# Substitutions in a minibinder against a Pseudomonas Orf172 domain protein

The target is a bacteriophage T5 Orf172 DNA-binding domain-containing protein from Pseudomonas.

Target sequence: MSSFGFVYILANEAMPGVYKVGATDHSPNRRAIELSRGTGVPAPYSVVFYGEVDGAFAWEKKVHLALAGRRVTESREFFRGPLIDIIRAVEGDGELYSDWDSDEAKEAREPGCMNRHNPLWFEKNLYPPGYIERLRRERA

Starting binder: SKLKNAKIEIERENEKHIKVVIDAPNIELSDEDFKEIKSKVKEKYPDVDFNKDLITIMFKDGSSDRIHPGGGRFGITKEGDRIEIK

In silico complex, binder last:
């Protein structure tokens, strides 16, 4: 059986405009927590976007190659924005089986969409507002 | 059988993904439960292709079970750990 997993994008307020792109066979939220506990990490990572894909680690490698021109340092997996360019590289063209956008990702796709008077907000939200946050709170 | 007391909602999320939401805390699903879920999915979406579609099964506690295209299964615990389902 192929190994399904997640490819994800993390943001960090200490690194504005720079994003980590990684893969995990666990959940992206668990991975963000693990990485946030690292000794040299000045602020918690937040999950911006993730997608579930067959062969997640192979997909991650392809995404890193596609983003090579944005790489901050060759030995690290951090990439300069704009965020929308990072999201489009990770989501690909039909490879993902499921995906999830944070509010930051939704704003990157459509600037101004997070304004509560923007009627397009509801058309682009695949989950009811607060559903994922409720699940996360129940885990705390 | 264990699904009898739970409200189940089924929604196609995209061309490759069907989401099943069970209004209950984590239920350890048996092989019979997975067959019943597949049957309910097929009833609502007769065009489902279990060799091409991902089925995610979401519980109230934030855990999930996943049926991959071709039938492989694994769970994500409420802590985010992957567990294999035989």
């Amino acid at each position: 059986m192929s190994s399904f997993g997640f490819v994800y994008i993390l943001a960090n307020e200490a690194m504005p405009g720079v994003y980590k792109v990684g893969a995990t066979d666990h959940s992206p939220n668990r991975r963000a927590i693990e990485l946030s506990r690292g000794t040299g990490v000045p602020a918690p990572y937040s999950v911006v976007f993730y997608g579930e894909v067959d062969g997640a680690f192979a997909w991650e490698k392809k995404v890193h190659l596609a983003l090579a021109g944005r790489r901050v340092t060759e030995s690290r997996e951090f990439f300069r924005g704009p965020l929308i360019d990072i999201i489009r590289a990770v989501e690909g063209d039909g490879e993902l089986y499921s995906d999830w956008d944070s509010d930051e990702a939704k704003e990157a796709r459509e600037p101004g969409c997070m304004n509560r008077h923007n009627p397009l907000w509801f058309e682009k939200n695949l989950y009811p507002p607060g559903y994922i946050e409720r699940l996360r709170r129940e885990r705390a | 059988s264990k699904l009898k007391n739970a409200k189940i909602e089924i929604e196609r999320e995209n061309e490759k993904h069907i989401k099943v939401v069970i209004d209950a805390p984590n239920i350890e699903l048996s092989d019979e439960d997975f067959k019943e879920i597949k049957s309910k999915v097929k009833e609502k979406y007769p065009d489902v292709d279990f060799n091409k579609d991902l089925i995610t099964i979401m519980f109230k506690d934030g855990s999930s079970d996943r049926i991959h295209p071709g039938g492989g299964r694994f769970g994500i615990t409420k802590e985010g750990d992957r567990i294999e389902i035989k």

Every structure and binding effect described here is computed; none has been measured.

## Design 1: L54F and D61P

Binder L54, on strand 3, rests against target Y97, while loop residue D61 makes no steady contact. Do L54F and D61P reduce binding?

Prediction: Yes, sharply. No reliable binding pose emerges. Phenylalanine may crowd the interface, or proline may strain the loop.

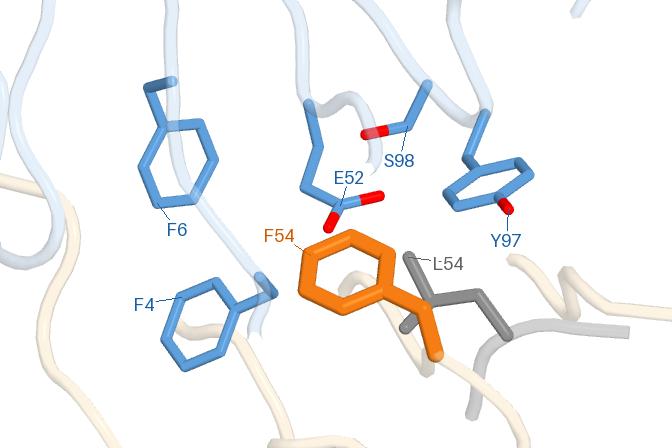
L54F near target F4, E52 and Y97, with the old side chain gray, the new one orange and target residues blue. The close-ups each come from a single predicted structure, whose polar contacts are dashed; the discussion ignores those that don't recur across predictions.

## Design 2: K44A and K78I

Neither binder K44, in the helix, nor K78, in a loop, consistently touches the target. Do K44A and K78I give better affinity than the current lead, the starting binder?

Prediction: No, far poorer affinity. The binder's placement becomes uncertain, which the contacts do not explain.

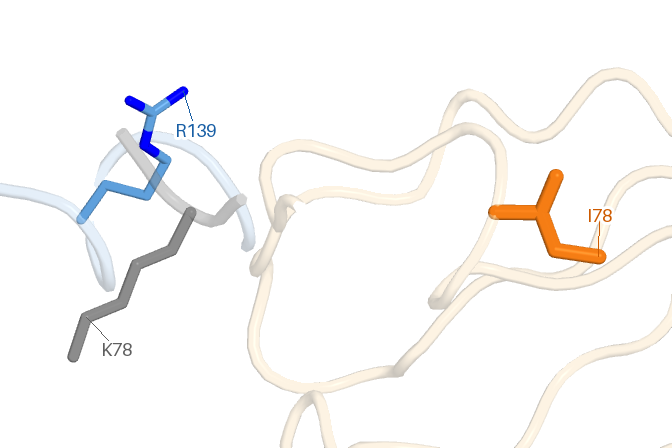
K78I overlaid on the earlier pose, with target R139.

## Design 3: R66H and D81E

Binder R66, on strand 4, forms a salt bridge with target E52, and binder D81, on strand 6, forms another with target R30. If you order the R66H and D81E variant, should you expect better or worse binding?

Prediction: Much worse, with no dependable pose. Histidine is shorter than arginine and mostly neutral, so it probably loses the bridge, though the longer glutamate could also contribute.

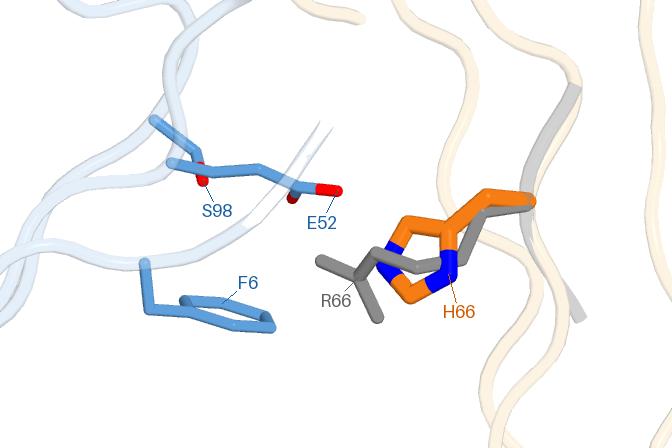
R66H overlaid on the earlier pose, with target F6, E52 and S98.

## Design 4: R66K and K78A

R66K keeps the binder's positive charge opposite target E52, and K78A trims a loop residue with no regular partner. Any binding benefit?

Prediction: None; the pair is a serious liability. The bound arrangement is unclear. Lysine may lack arginine's reach and hydrogen-bonding geometry, but the loss of K78 could also matter.

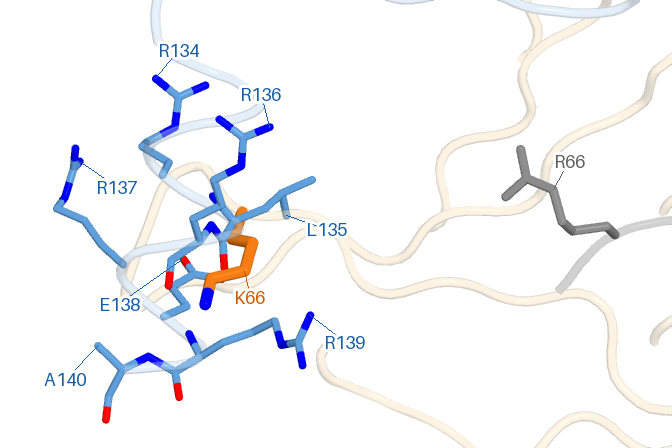
R66K overlaid on the earlier pose, with target R134 through A140.

## Design 5: K16F and K60Q

Binder loop residue K16 hydrogen-bonds to the backbone of target G94 and leans on target Y97. Binder K60, in another loop, has no stable contact. Do K16F and K60Q reduce binding?

Prediction: Yes, greatly. The model cannot place the binder with confidence. One possible cause is that phenylalanine's side chain cannot donate a hydrogen bond.

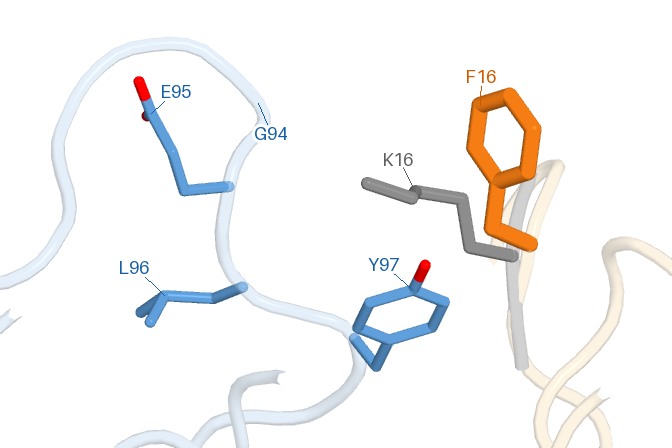
K16F overlaid on the earlier pose, with target G94 through Y97.

## Design 6: P69L and T77Q

Binder loop residue P69 nestles against target F4 and Y97, while binder T77, on strand 5, has no steady partner. Do P69L and T77Q improve on the current lead's affinity?

Prediction: No, affinity is much poorer. No convincing complex forms. Proline's compact ring may suit these aromatics better than leucine does, although T77Q could share the blame.

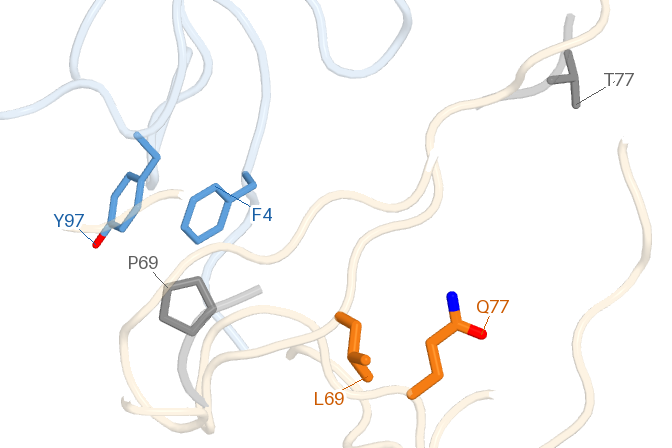
P69L and T77Q overlaid on the earlier pose, with target F4 and Y97.

## Design 7: M58W and K60L

Binder M58, on strand 3, and K60, in the following loop, both lack steady target contacts. Would a variant ordered with M58W and K60L bind better or worse?

Prediction: Far better, and it becomes the current lead. The new W58 only grazes target Y50, and L60 has no consistent contact. The pose shifts, however, and binder L54 now meets target F4 and E52 as well as Y97. The benefit may therefore be indirect, and neither substitution can take sole credit.

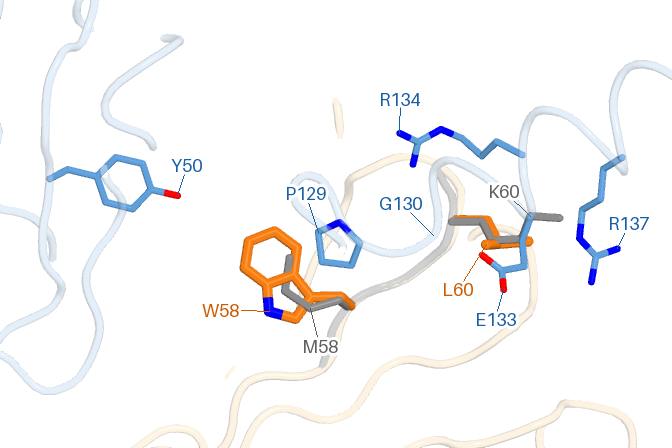
M58W and K60L, with the old binder overlaid on the new pose and target Y50, P129 and R134 drawn.

## Design 8: A24G and L54I

Binder loop residue A24 has no regular partner, whereas L54 lies against target F4, E52 and Y97. Any binding benefit from A24G with L54I?

Prediction: None; binding falls steeply. The pose is unresolved. Isoleucine branches closer to the backbone and may fit poorly, or glycine may loosen the loop.

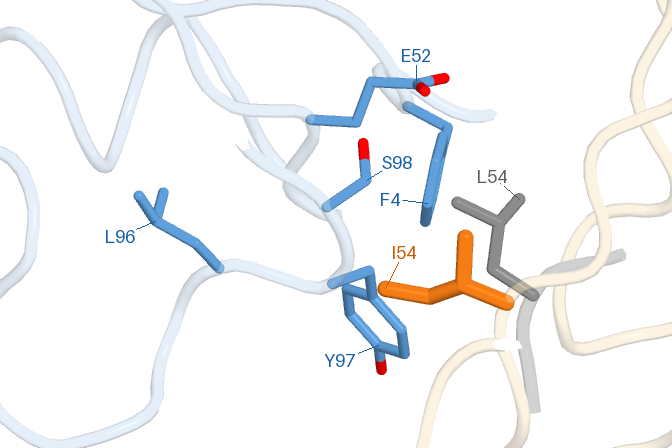
L54I overlaid on the earlier pose, with target F4, E52 and Y97.

## Design 9: D53I and I76L

Binder loop residue D53 makes no lasting contact, and I76, on strand 5, touches target F6 and H26. Do D53I and I76L reduce binding?

Prediction: No, they increase it, and both join the current lead. In a shifted pose, L76 keeps the same partners and I53 brushes target Y97. Leucine may fit the two rings better, or removing aspartate's charge may help.

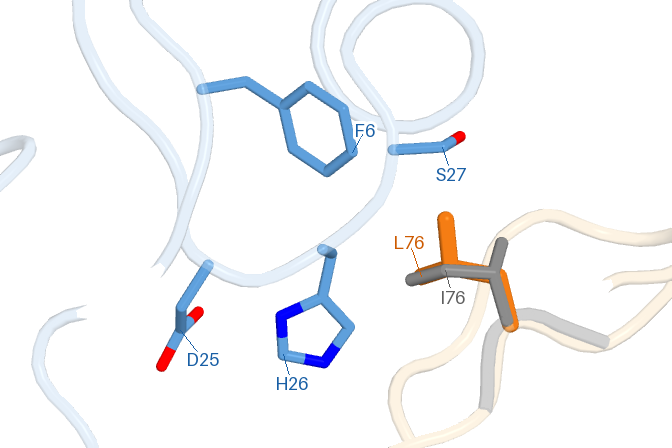
I76L beside target F6, D25, H26 and S27.

## Design 10: H17M

Binder H17, on strand 2, sits against target S98. Does H17M give better affinity than the current lead?

Prediction: No, poorer affinity. Methionine still reaches S98, but the pose moves. Histidine's flat, polar ring may suit the serine better than a flexible, nonpolar chain does.

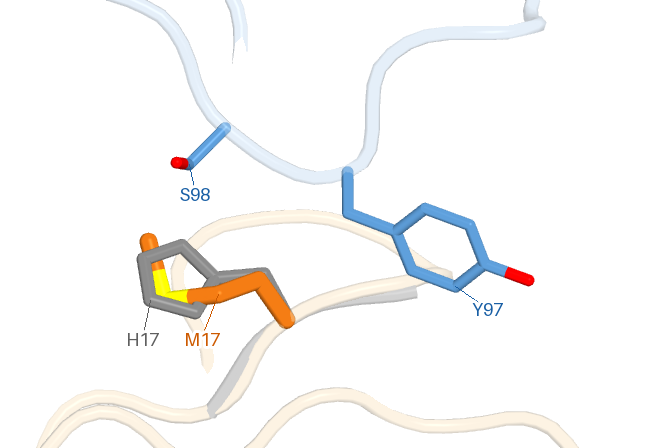
H17M near target Y97 and S98, with the old binder overlaid on the new pose.

## Design 11: P69A

P69A removes the binder's proline ring from between target F4 and Y97. Before you order it, does it look better or worse for binding?

Prediction: Much worse. No trustworthy pose remains. This lone substitution points to proline itself, which probably both supplies packing surface and holds the loop in shape.

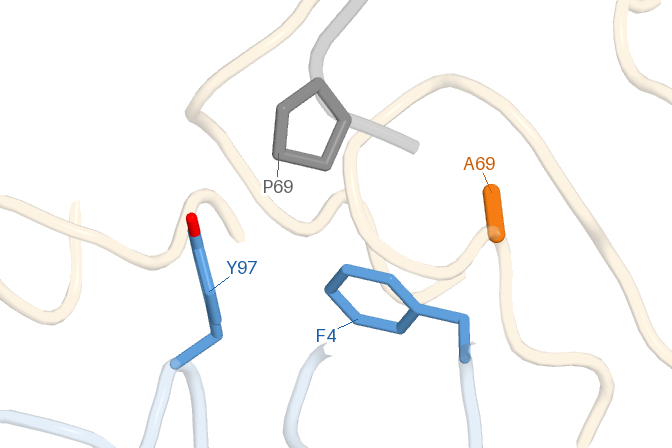
P69A overlaid on the earlier pose, with target F4 and Y97.

## Design 12: L76K and R82T

Binder L76 contacts target F6 and H26. Binder R82, on strand 6, lies along target D25 and H26 and hydrogen-bonds to the target backbone at F4 and D25. Any binding benefit from L76K with R82T?

Prediction: None; they are a major liability. The binder adopts a different pose, where K76 has no steady contact and T82 touches target W100 and makes a backbone hydrogen bond with target Y50. Adding charge at a packing site and removing arginine's hydrogen bonds could each undermine the original arrangement.

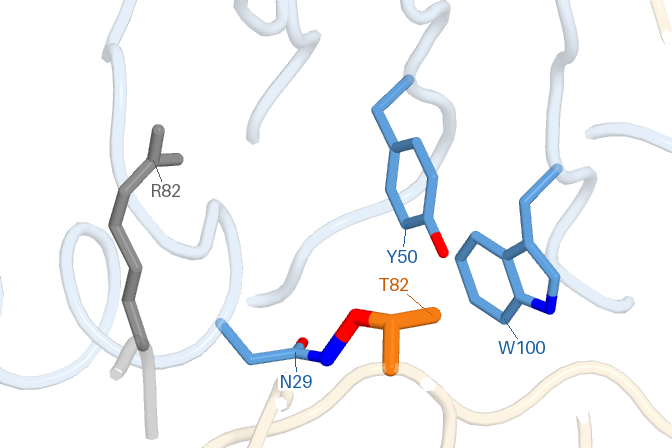
R82T near target N29, Y50 and W100, with the old binder overlaid on the new pose.

## Design 13: L54A and L76V

Binder L54 covers target F4, E52 and Y97, while binder L76 covers target F6 and H26. Do L54A and L76V reduce binding?

Prediction: Yes, severely. The binder has no clear docking position. Both side chains shrink, which probably leaves gaps against the target's rings.

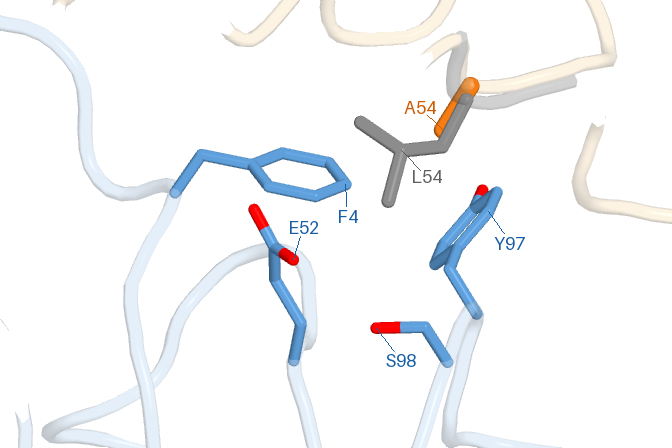
L54A overlaid on the earlier pose, with target F4, E52, Y97 and S98.

## Design 14: I53Y

Binder loop residue I53 only skims target Y97. Does I53Y give better affinity than the current lead?

Prediction: No, about equal affinity, so I53 stays. The pose shifts and tyrosine finds no steady partner, suggesting that this position contributes little direct packing.

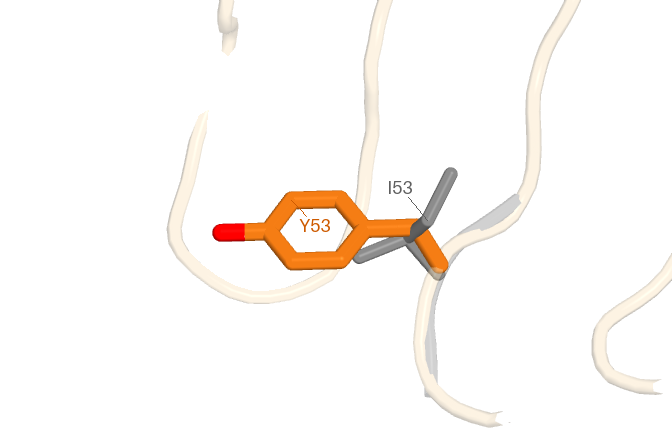
I53Y, with the old binder overlaid on the new pose and no target residue close enough to draw.

## Design 15: K16R and H17N

Binder K16 engages target Y97 and the G94 backbone, while binder H17 meets target S98. Would ordering K16R with H17N get you a better or worse binder?

Prediction: Worse; binding drops. Yet R16 keeps lysine's contacts and adds hydrogen bonds to target Y97 and the E95 backbone, and N17 still touches S98. The contacts do not explain the drop, though H17M suggests that losing histidine carries a cost.

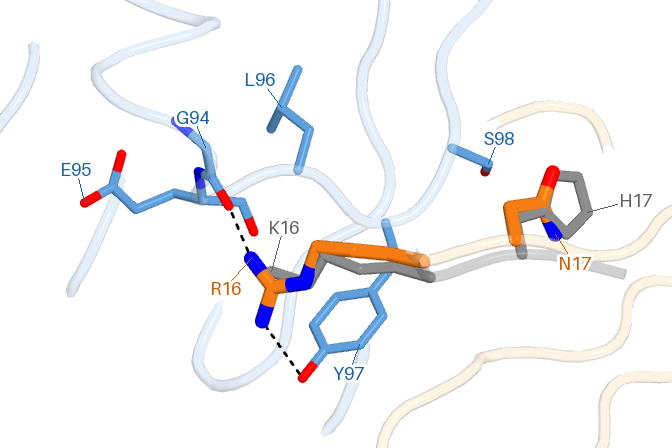
K16R and H17N beside target G94 through S98.

## Design 16: H68L

Binder H68, on strand 4, rests on target F4. Any binding benefit from H68L?

Prediction: Yes, a benefit, and this becomes the current lead. Leucine keeps the F4 contact as the pose adjusts. A fully nonpolar side chain likely suits that phenyl ring, since it costs less to remove from water than histidine does.

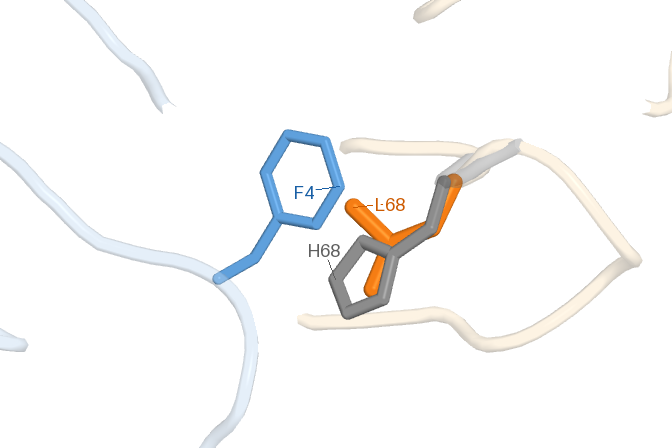
H68L beside target F4, with the old binder overlaid on the new pose.

## Design 17: L76H and G80W

Binder L76 lies against target F6 and H26, and binder G80, on strand 6, shares a backbone-to-backbone hydrogen bond with target S27. Do L76H and G80W reduce binding?

Prediction: Yes, by a wide margin. No well-defined pose appears. Tryptophan may obstruct the backbone pairing, or histidine may be too polar for leucine's site.

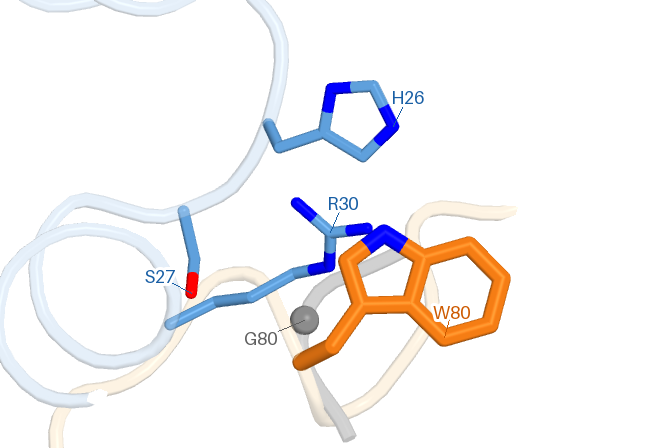
G80W overlaid on the earlier pose, with target H26, S27 and R30.

## Design 18: L68V and D81W

Binder L68 touches target F4, and binder D81 forms a salt bridge with target R30. Do L68V and D81W give better affinity than the current lead?

Prediction: No, about equal affinity, so neither is kept. V68 still meets F4, while W81 lies against target H26 and R30. Binder F74 gains contact with target F4, and binder E79 and G80 gain backbone hydrogen bonds to target R30 and S27, respectively. These additions may offset the lost salt bridge.

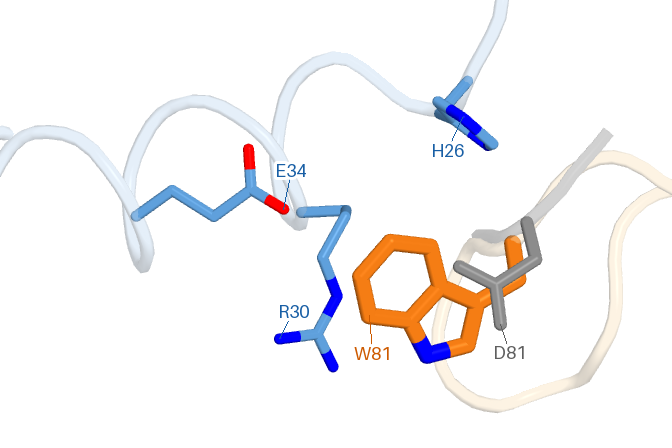
D81W beside target H26, R30 and E34.

## The final design: D53I, M58W, K60L, H68L and I76L

Design 16 is the best overall, with a confidently modelled interface and far better predicted binding than the start.

Final binder: SKLKNAKIEIERENEKHIKVVIDAPNIELSDEDFKEIKSKVKEKYPDVDFNKILITIWFLDGSSDRILPGGGRFGLTKEGDRIEIK

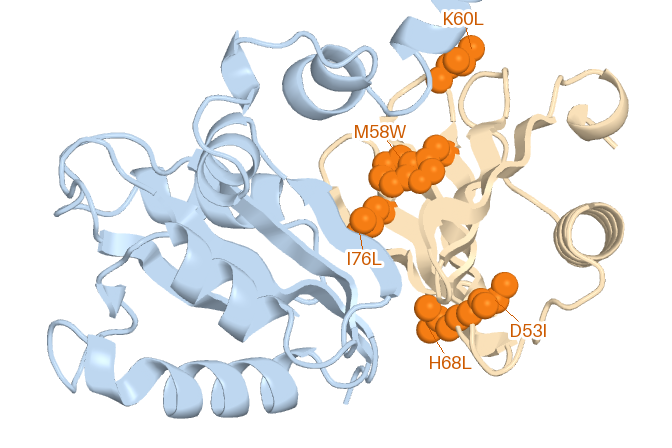
The final complex, with the target pale blue, the binder pale orange and the side chains that differ from the start as orange spheres.

## What this target wants from a binder

The predictions favor well-fitted nonpolar side chains against the target's rings: binder L54 and P69 on target F4 and Y97, binder L68 on target F4, and binder L76 on target F6 and H26. Single substitutions support proline at 69 and leucine at 68, along with histidine at 17 opposite target S98.

Around that patch, the favored design keeps binder N14, K16, G80 and R82 hydrogen-bonded to the target backbone. Binder R66 and D81 pair with target E52 and R30, although tryptophan at 81 is tolerated alongside L68V. The predictions also favor keeping binder W58 and L60 together, while position 53 accepts isoleucine or tyrosine.

They argue against replacing binder P69 or H17. More tentatively, because the evidence comes from paired substitutions, they disfavor reshaping L54, making position 76 smaller or polar, adding bulk at G80, or giving up K16, R66, K78 or R82.